Q: What surface does this 69-residue minibinder cover on its target, a bacterial NIPSNAP domain-containing protein?

Target: MIVVRNVFRLKFGKAKDALALWKEGREIARRTGSGGNMKAMTDLVGPFYTLVMEEEYPSLSDMEREMQSETGAEEWKGWYQKFVPLVESGYREVFTIVE

Starting binder: GIVLERFVNTQEDMFLRFYFPNPDDLKEAKELALAVAKTDSERIREMAFLGFVTGNLELLREAYKKAQQ

The predicted pose of the binder on its target:
């Protein structure tokens, strides 16, 4: 079991727009069957304008398969086109869940 | 298993540029991942996949190096 954590530094003043767009993306994920337990988090303490989105996968192979899914590809492209301008920078971390 | 060639060829550059903001690094990352994709070692392909999705060019270079052995 792994967790993928995407950490986005949002542009100043774009937090509400980014959260609204995340909710749209969550609906796309539900319809396409990808991102079943994705969650979003914002900074309580730490750098302002931080949006974290993370998801668990059973394996790296499952992560790879889900990230290259052609289901809903046109809709996801439209989503990325709206999301990218709201973000200053980002990075991704991948962890193994320890039992 | 990990199938790097299909993965690399399906990812959107506009999103990858967050993890590889220098376009020369993104070009190298794709080239390394595609080269590693040919190895029979699942472990080495996983290493390259992790480097690619996290923006870790050094991990990709290490995976490539191991794939040549």
């Amino acid at each position: 079991m792994i967790v993928v954590r995407n950490v986005f530094r949002l542009k100043f003043g774009k937090a509400k727009d980014a959260l609204a767009l995340w909710k749209e993306g969550r609906e796309i994920a539900r319809r396409t069957g990808s991102g079943g337990n994705m969650k979003a988090m914002t900074d309580l303490v730490g750098p302002f304008y931080t949006l974290v989105m993370e998801e668990e996968y059973p394996s790296l192979s499952d992560m790879e398969r889900e990230m290259q899914s052609e289901t809903g590809a046109e809709e996801w492209k439209g989503w990325y086109q709206k999301f990218v301008p709201l973000v200053e920078s980002g990075y991704r971390e991948v962890f193994t869940i320890v039992e | 298993g990990i199938v790097l060639e299909r993965f690399v060829n399906t990812q959107e550059d506009m999103f990858l540029r967050f993890y590889f903001p220098n376009p020369d690094d993104l070009k190298e990352a794709k080239e390394l991942a595609l080269a590693v994709a040919k190895t029979d070692s699942e472990r080495i392909r996983e290493m390259a996949f992790l480097g690619f999705v996290t923006g870790n060019l050094e991990l990709l270079r290490e995976a490539y190096k191991k794939a040549q052995q």

A: It covers two helical stretches of the target, L60 to Q68 and K77 to V84, and a strand surface including N6, F8 and G90 to V94. All structures and outcomes here come from computation, not measurement. Each design mutates the incumbent, the best binder so far.

Q: What does I2L+F15I do?

A: Binder I2 rests on target L60 and E64, and F15, in helix 2, on target F8 and Y80. The pair is predicted to be helpful and becomes the incumbent. L2 keeps both partners, while I15 keeps only Y80, so the contacts leave the gain unexplained.

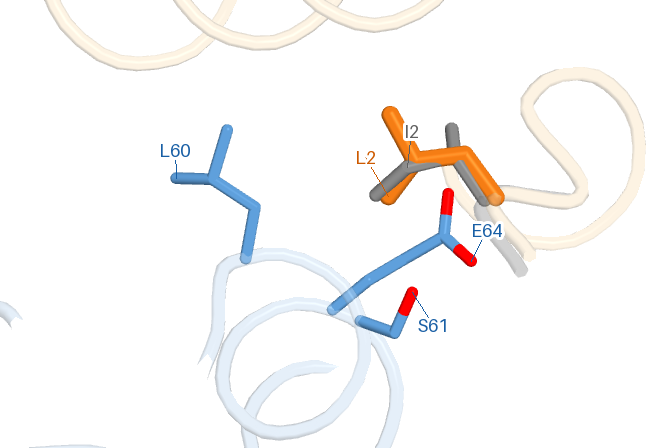
I2L beside target L60, S61 and E64, with the old side chain gray, the new one orange and target residues blue. Throughout, dashed lines are the polar contacts of just the one model drawn; the text goes by what most predictions agree on, which may be fewer bonds.

Q: And L2I+M14E?

A: L2 touches target L60 and E64; M14, in helix 2, lies against target K77, Y80, Q81 and V84. This design is predicted to destabilize the complex and is dropped. I2 matches leucine's contacts, but E14 retains only V84, and binder E12 loses target K77. A carboxylate probably suits this largely nonpolar patch poorly.

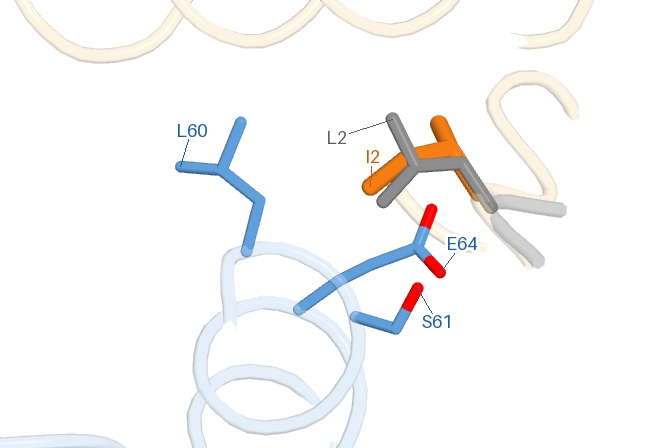
L2I beside target L60, S61 and E64.

Q: What about Y19N+F49G?

A: Y19, in helix 2, hydrogen-bonds to target N6 and R92 and covers G90 through R92. F49, in helix 4, covers target L60, M63 and E64. The mutations are predicted to be very harmful. No reliable pose emerges, plausibly because two broad aromatic surfaces disappear.

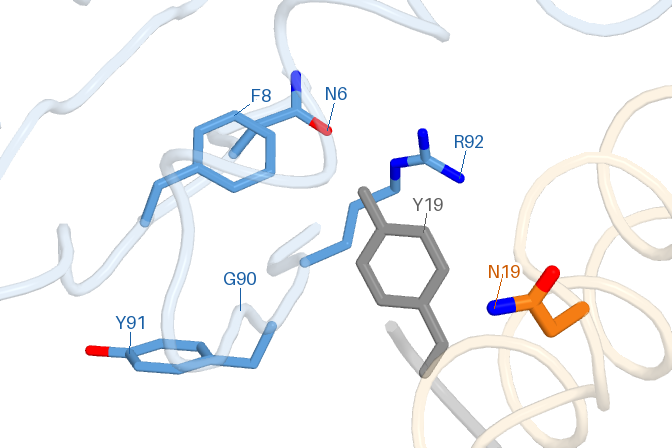
Y19N, overlaid on the earlier pose, near target N6, F8 and R92.

Q: How does R6M+Q11M fare?

A: R6, in helix 1, meets target Q68, and loop residue Q11 hydrogen-bonds to target M67's backbone. Strong destabilization is predicted, with the binder's placement uncertain. Methionine cannot replace glutamine's hydrogen bond, which may contribute.

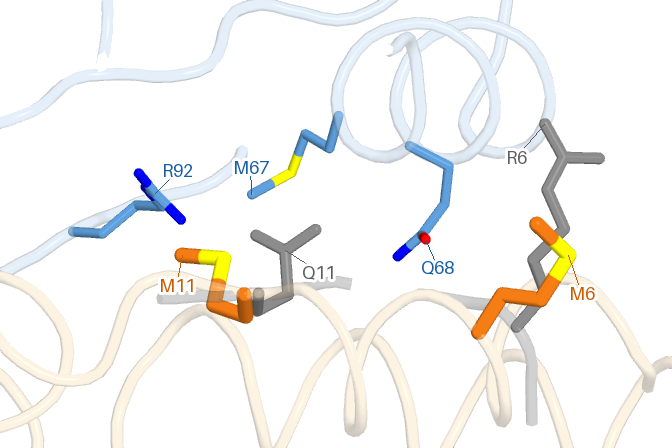
R6M+Q11M near target M67, Q68 and R92.

Q: What happens with V3S+L4S?

A: In the opening loop, V3's backbone hydrogen-bonds to target E64, which L4 grazes. The pair is predicted to be harmful. Neither serine holds a contact, and binder L2 and F7 lose packing, despite new interactions such as a salt bridge from binder E12 to target R92. Small polar residues may let the loop rearrange.

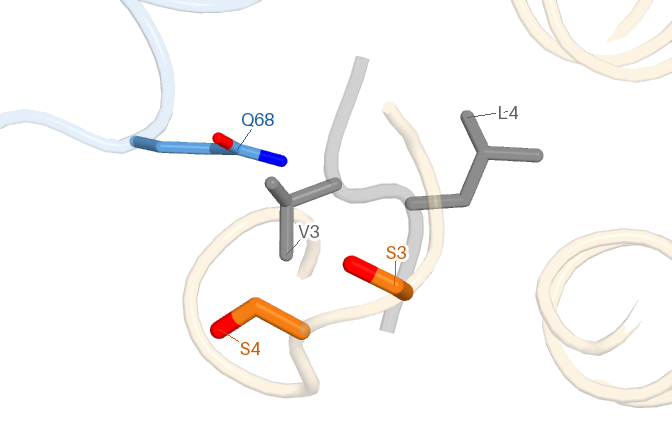
V3S+L4S near target Q68, with the old binder overlaid on the new pose.

Q: And L2I+T10S?

A: L2 sits on target L60 and E64, while T10, in helix 1, brushes target Q68. Predicted to stabilize the complex, this design becomes the incumbent. Both positions keep their contacts, and binder L4 gains a backbone hydrogen bond to target E64, suggesting a better-seated loop.

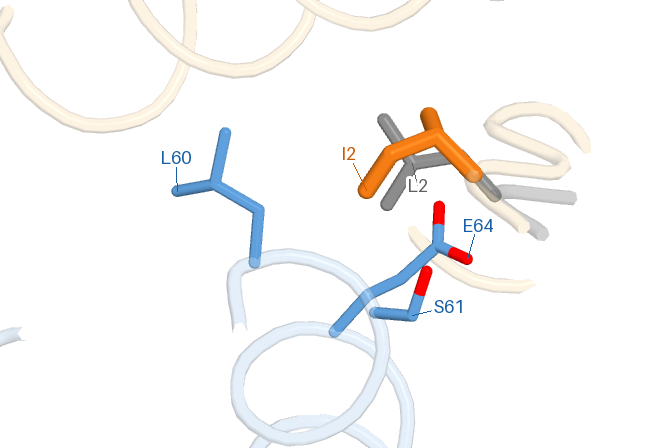
L2I next to target L60, S61 and E64.

Q: What comes of Q11V+F18Y?

A: Q11 bonds to target M67's backbone, and F18, in helix 2, nestles among target F8, V84 and V87. The combination is predicted to be very harmful. V11 trades its bond for contact with target K77. Y18 leaves F8 and hydrogen-bonds to the V84 and V87 backbones, apparently too little compensation.

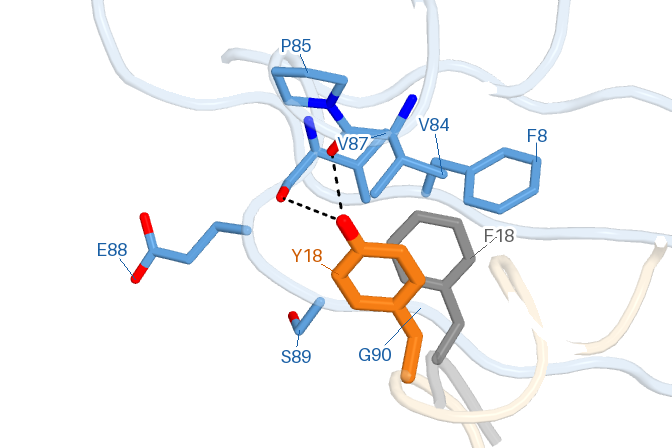
F18Y among target F8, V84, V87 and S89.

Q: What about E12I+E46G?

A: Loop residue E12 leans on target K77, and E46, in helix 4, on target L60. These mutations are predicted to destabilize the complex severely, leaving no dependable pose. Isoleucine removes a charge that complements lysine, and glycine may weaken the helix.

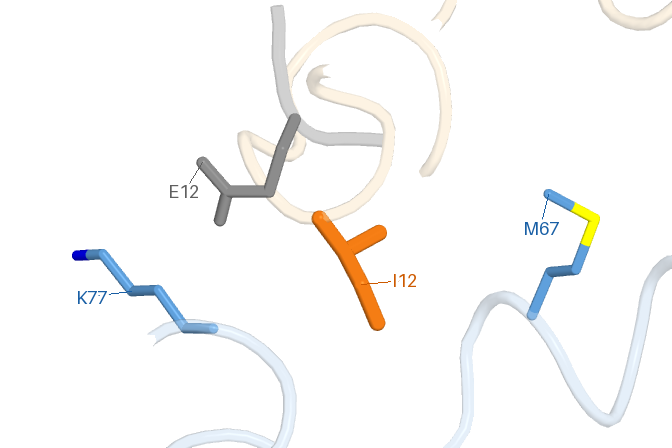
E12I near target M67 and K77.

Q: How about F18M+Y19W?

A: F18 contacts target F8, V84 and V87, while Y19 lies across the target strands, bonding to N6 and R92. The pair is predicted to be helpful and is carried forward. M18 keeps all three partners. W19 gives up the hydrogen bonds but covers target N6, F8, G90, Y91 and R92. A broader ring beside a flexible neighbor may fill this surface better.

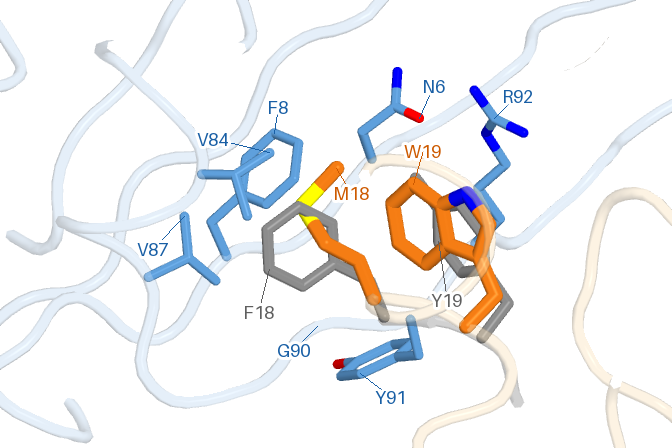
F18M+Y19W against target N6, F8, V84, V87 and R92.

Q: And M14F+I15L?

A: M14 touches target Y80, Q81 and V84, and I15 shares Y80. This design is predicted to be very harmful, and its placement is unresolved. Both replacements are hydrophobic, so shape is the likelier problem.

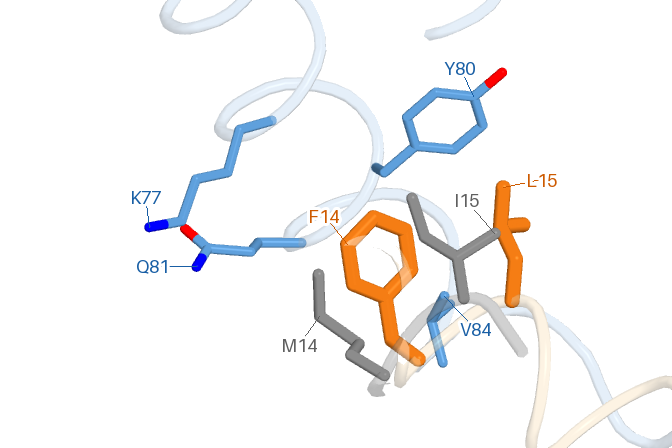
M14F+I15L near target K77, Y80, Q81 and V84.

Q: What does I2D+L50V do?

A: I2 meets target L60 and E64; L50, in helix 4, spans target L60 and V94. Severe destabilization is predicted, without a trustworthy pose. Aspartate may repel E64, and valine may be too short to replace leucine.

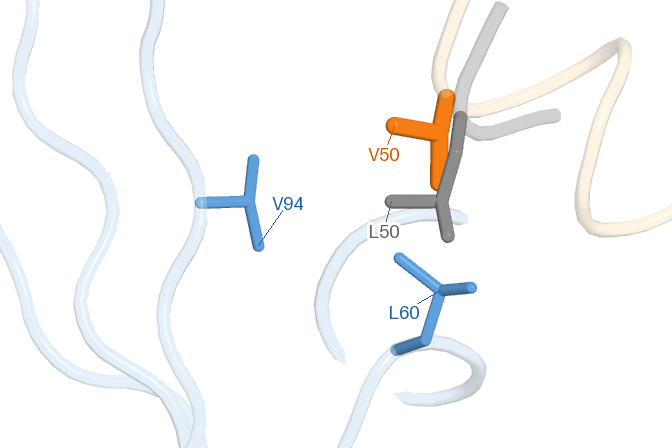
L50V beside target L60 and V94.

Q: How does L4R+S10N compare?

A: L4's backbone bonds to target E64, and S10 skims target Q68. The mutations are predicted to be highly harmful. R4 only grazes those two residues, N10 has no lasting contact, and binder Q11 loses its bond to target M67. The binder's opening segment probably shifts.

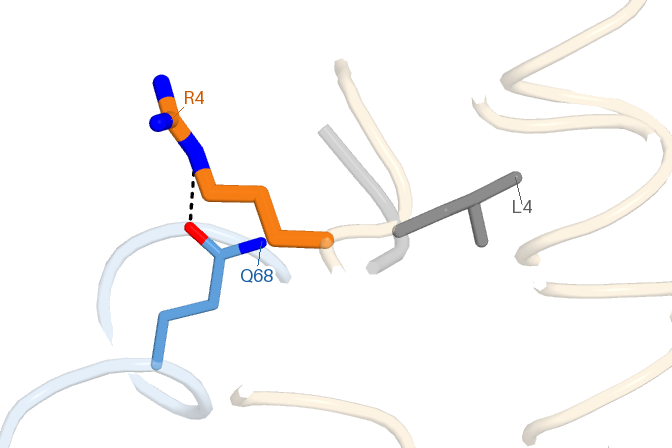
L4R near target Q68, with the old binder overlaid on the new pose.

Q: What about Q11Y+L26I?

A: Q11 bonds to target M67's backbone, whereas L26, in helix 3, has no consistent partner on the target. The pair is predicted to destabilize the complex greatly. The pose is uncertain, and losing glutamine's amide is a plausible cause, though an effect on the fold remains possible.

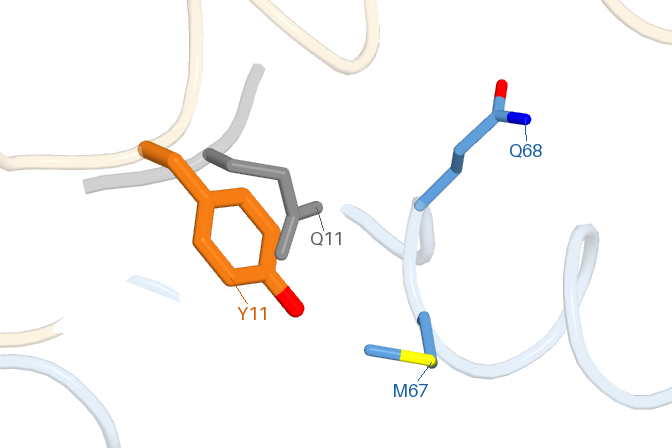
Q11Y beside target M67 and Q68.

Q: And L50I+T54W?

A: In helix 4, L50 touches target L60 and V94, and T54 touches target R92. This combination is predicted to be very harmful. W54 hydrogen-bonds to R92's backbone, but I50 loses V94 and binder V53 leaves target M63. Changed branching and added bulk may displace the helix.

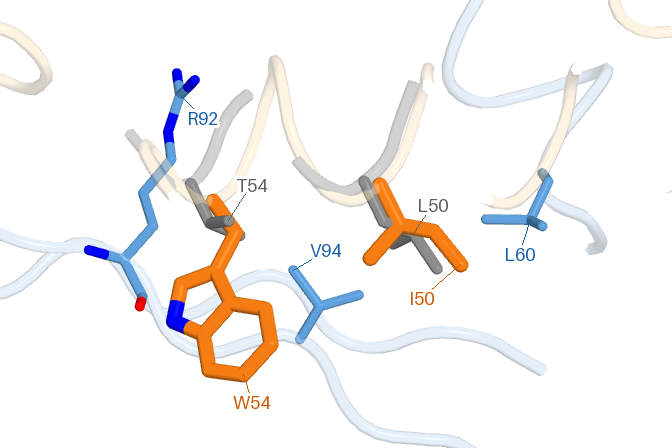
L50I+T54W near target L60, R92 and V94.

Q: What happens with R6G+E46L?

A: R6 rests on target Q68, and E46 on target L60. The prediction is a strongly destabilized complex. L46 keeps L60, but G6 hardly reaches Q68, and binder I2, F7 and Q11 each lose an interaction. Glycine may loosen helix 1.

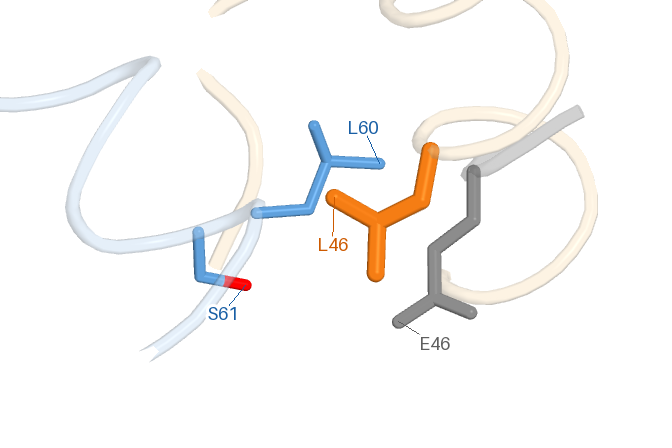
E46L beside target L60 and S61.

Q: How about E12Y+T54Q?

A: E12 forms a salt bridge with target K77, and T54 lies against target R92. The design is predicted to be very harmful and has no settled pose. Tyrosine cannot make that salt bridge, which may be part of the cost.

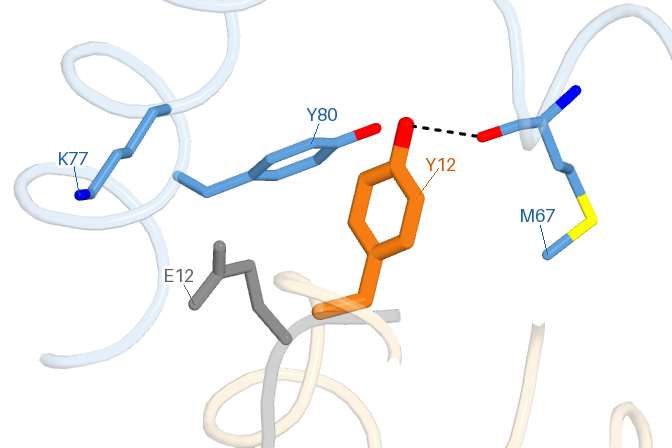
E12Y near target M67, K77 and Y80.

Q: And I15V+M18I?

A: I15 contacts target Y80, and M18 target F8, V84 and V87. These mutations are predicted to destabilize the complex sharply. V15 keeps Y80, but I18 exchanges both valines for target G90, and binder Q11 loses its hydrogen bond. Branched isoleucine may lack methionine's reach.

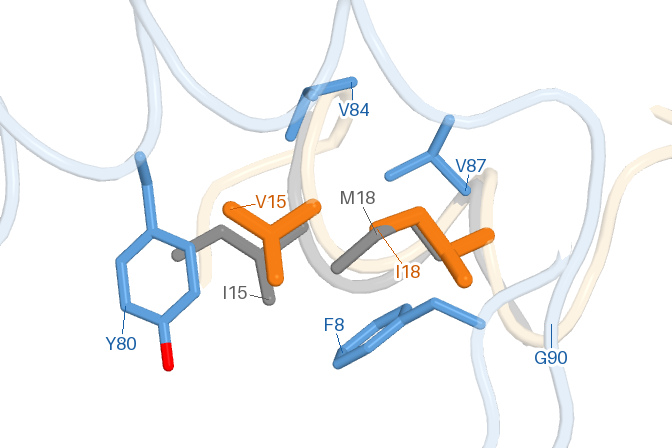
I15V+M18I among target F8, Y80, V84, V87 and G90.

Q: What does R6Y+W19D do?

A: R6 touches target Q68, and W19 covers the target strands around F8 and Y91. The pair is predicted to be severely harmful. No credible pose results, perhaps because a small charged residue cannot replace the ring's packing.

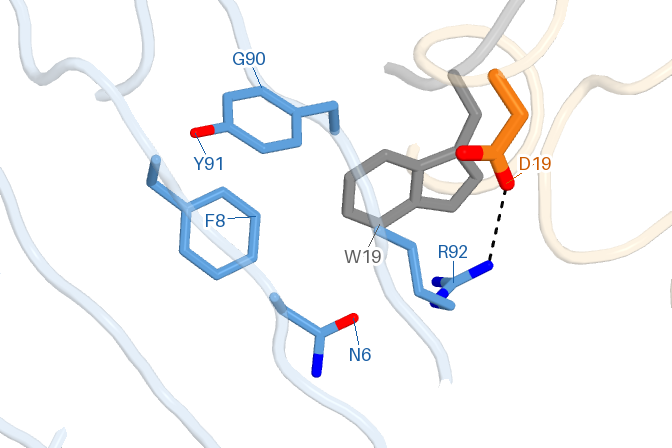
W19D near target N6, F8, G90, Y91 and R92.

Q: What about V3N+I15F?

A: V3's backbone bonds to target E64, and I15 meets target Y80. Strong destabilization is predicted. F15 keeps Y80, but N3 only brushes E64, and binder L4 and F7 lose their backbone hydrogen bonds. The loop may slip, or the larger ring may shift the binder.

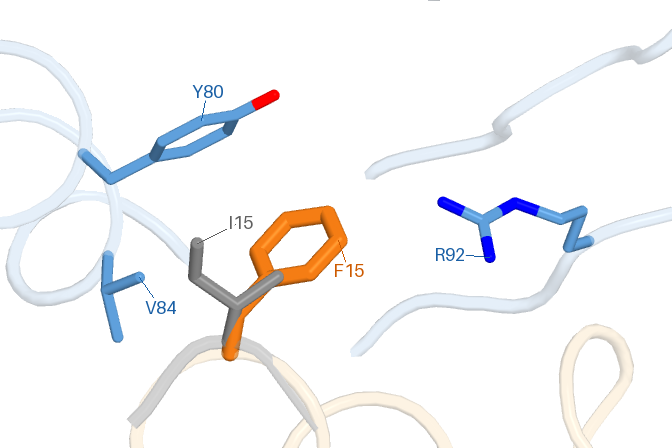
I15F beside target Y80, V84 and R92.

Q: Which design ranks best overall?

A: The incumbent, which differs from the start by T10S+F15I+F18M+Y19W, with position 2 back at isoleucine. It is predicted to form a far more stable complex than the start, with a confidently modelled interface.

Its sequence: GIVLERFVNSQEDMILRMWFPNPDDLKEAKELALAVAKTDSERIREMAFLGFVTGNLELLREAYKKAQQ

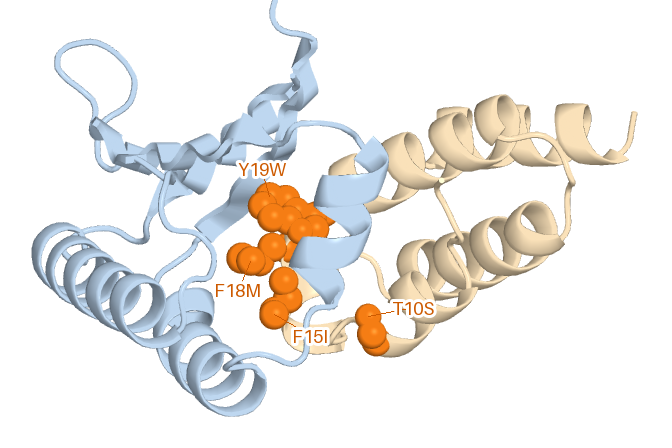
The final complex, with the target pale blue, the binder pale orange and side chains differing from the start as orange spheres.

Q: So what does this target want from a binder?

A: Because mutations come in pairs, single-position preferences are inferences. The predictions favor a closely fitted hydrophobic face on binder helix 2: M14 and I15 against target Y80, flexible M18 among target F8, V84 and V87, and a large aromatic, W19, across the strands. Around target L60, they favor isoleucine or leucine at binder position 2, aromatic F49 and the reach of L50.

They also favor keeping the polar anchors: backbone bonds from binder V3 and L4 to target E64 and from binder F7 to target Q68, the Q11 amide at target M67, and acidic E12 beside target K77. They disfavor designs that put glycine in contacting helices, acids at binder positions 2, 14 or 19, polar residues at 3 or 4, or extra bulk at 14, 15 or 54.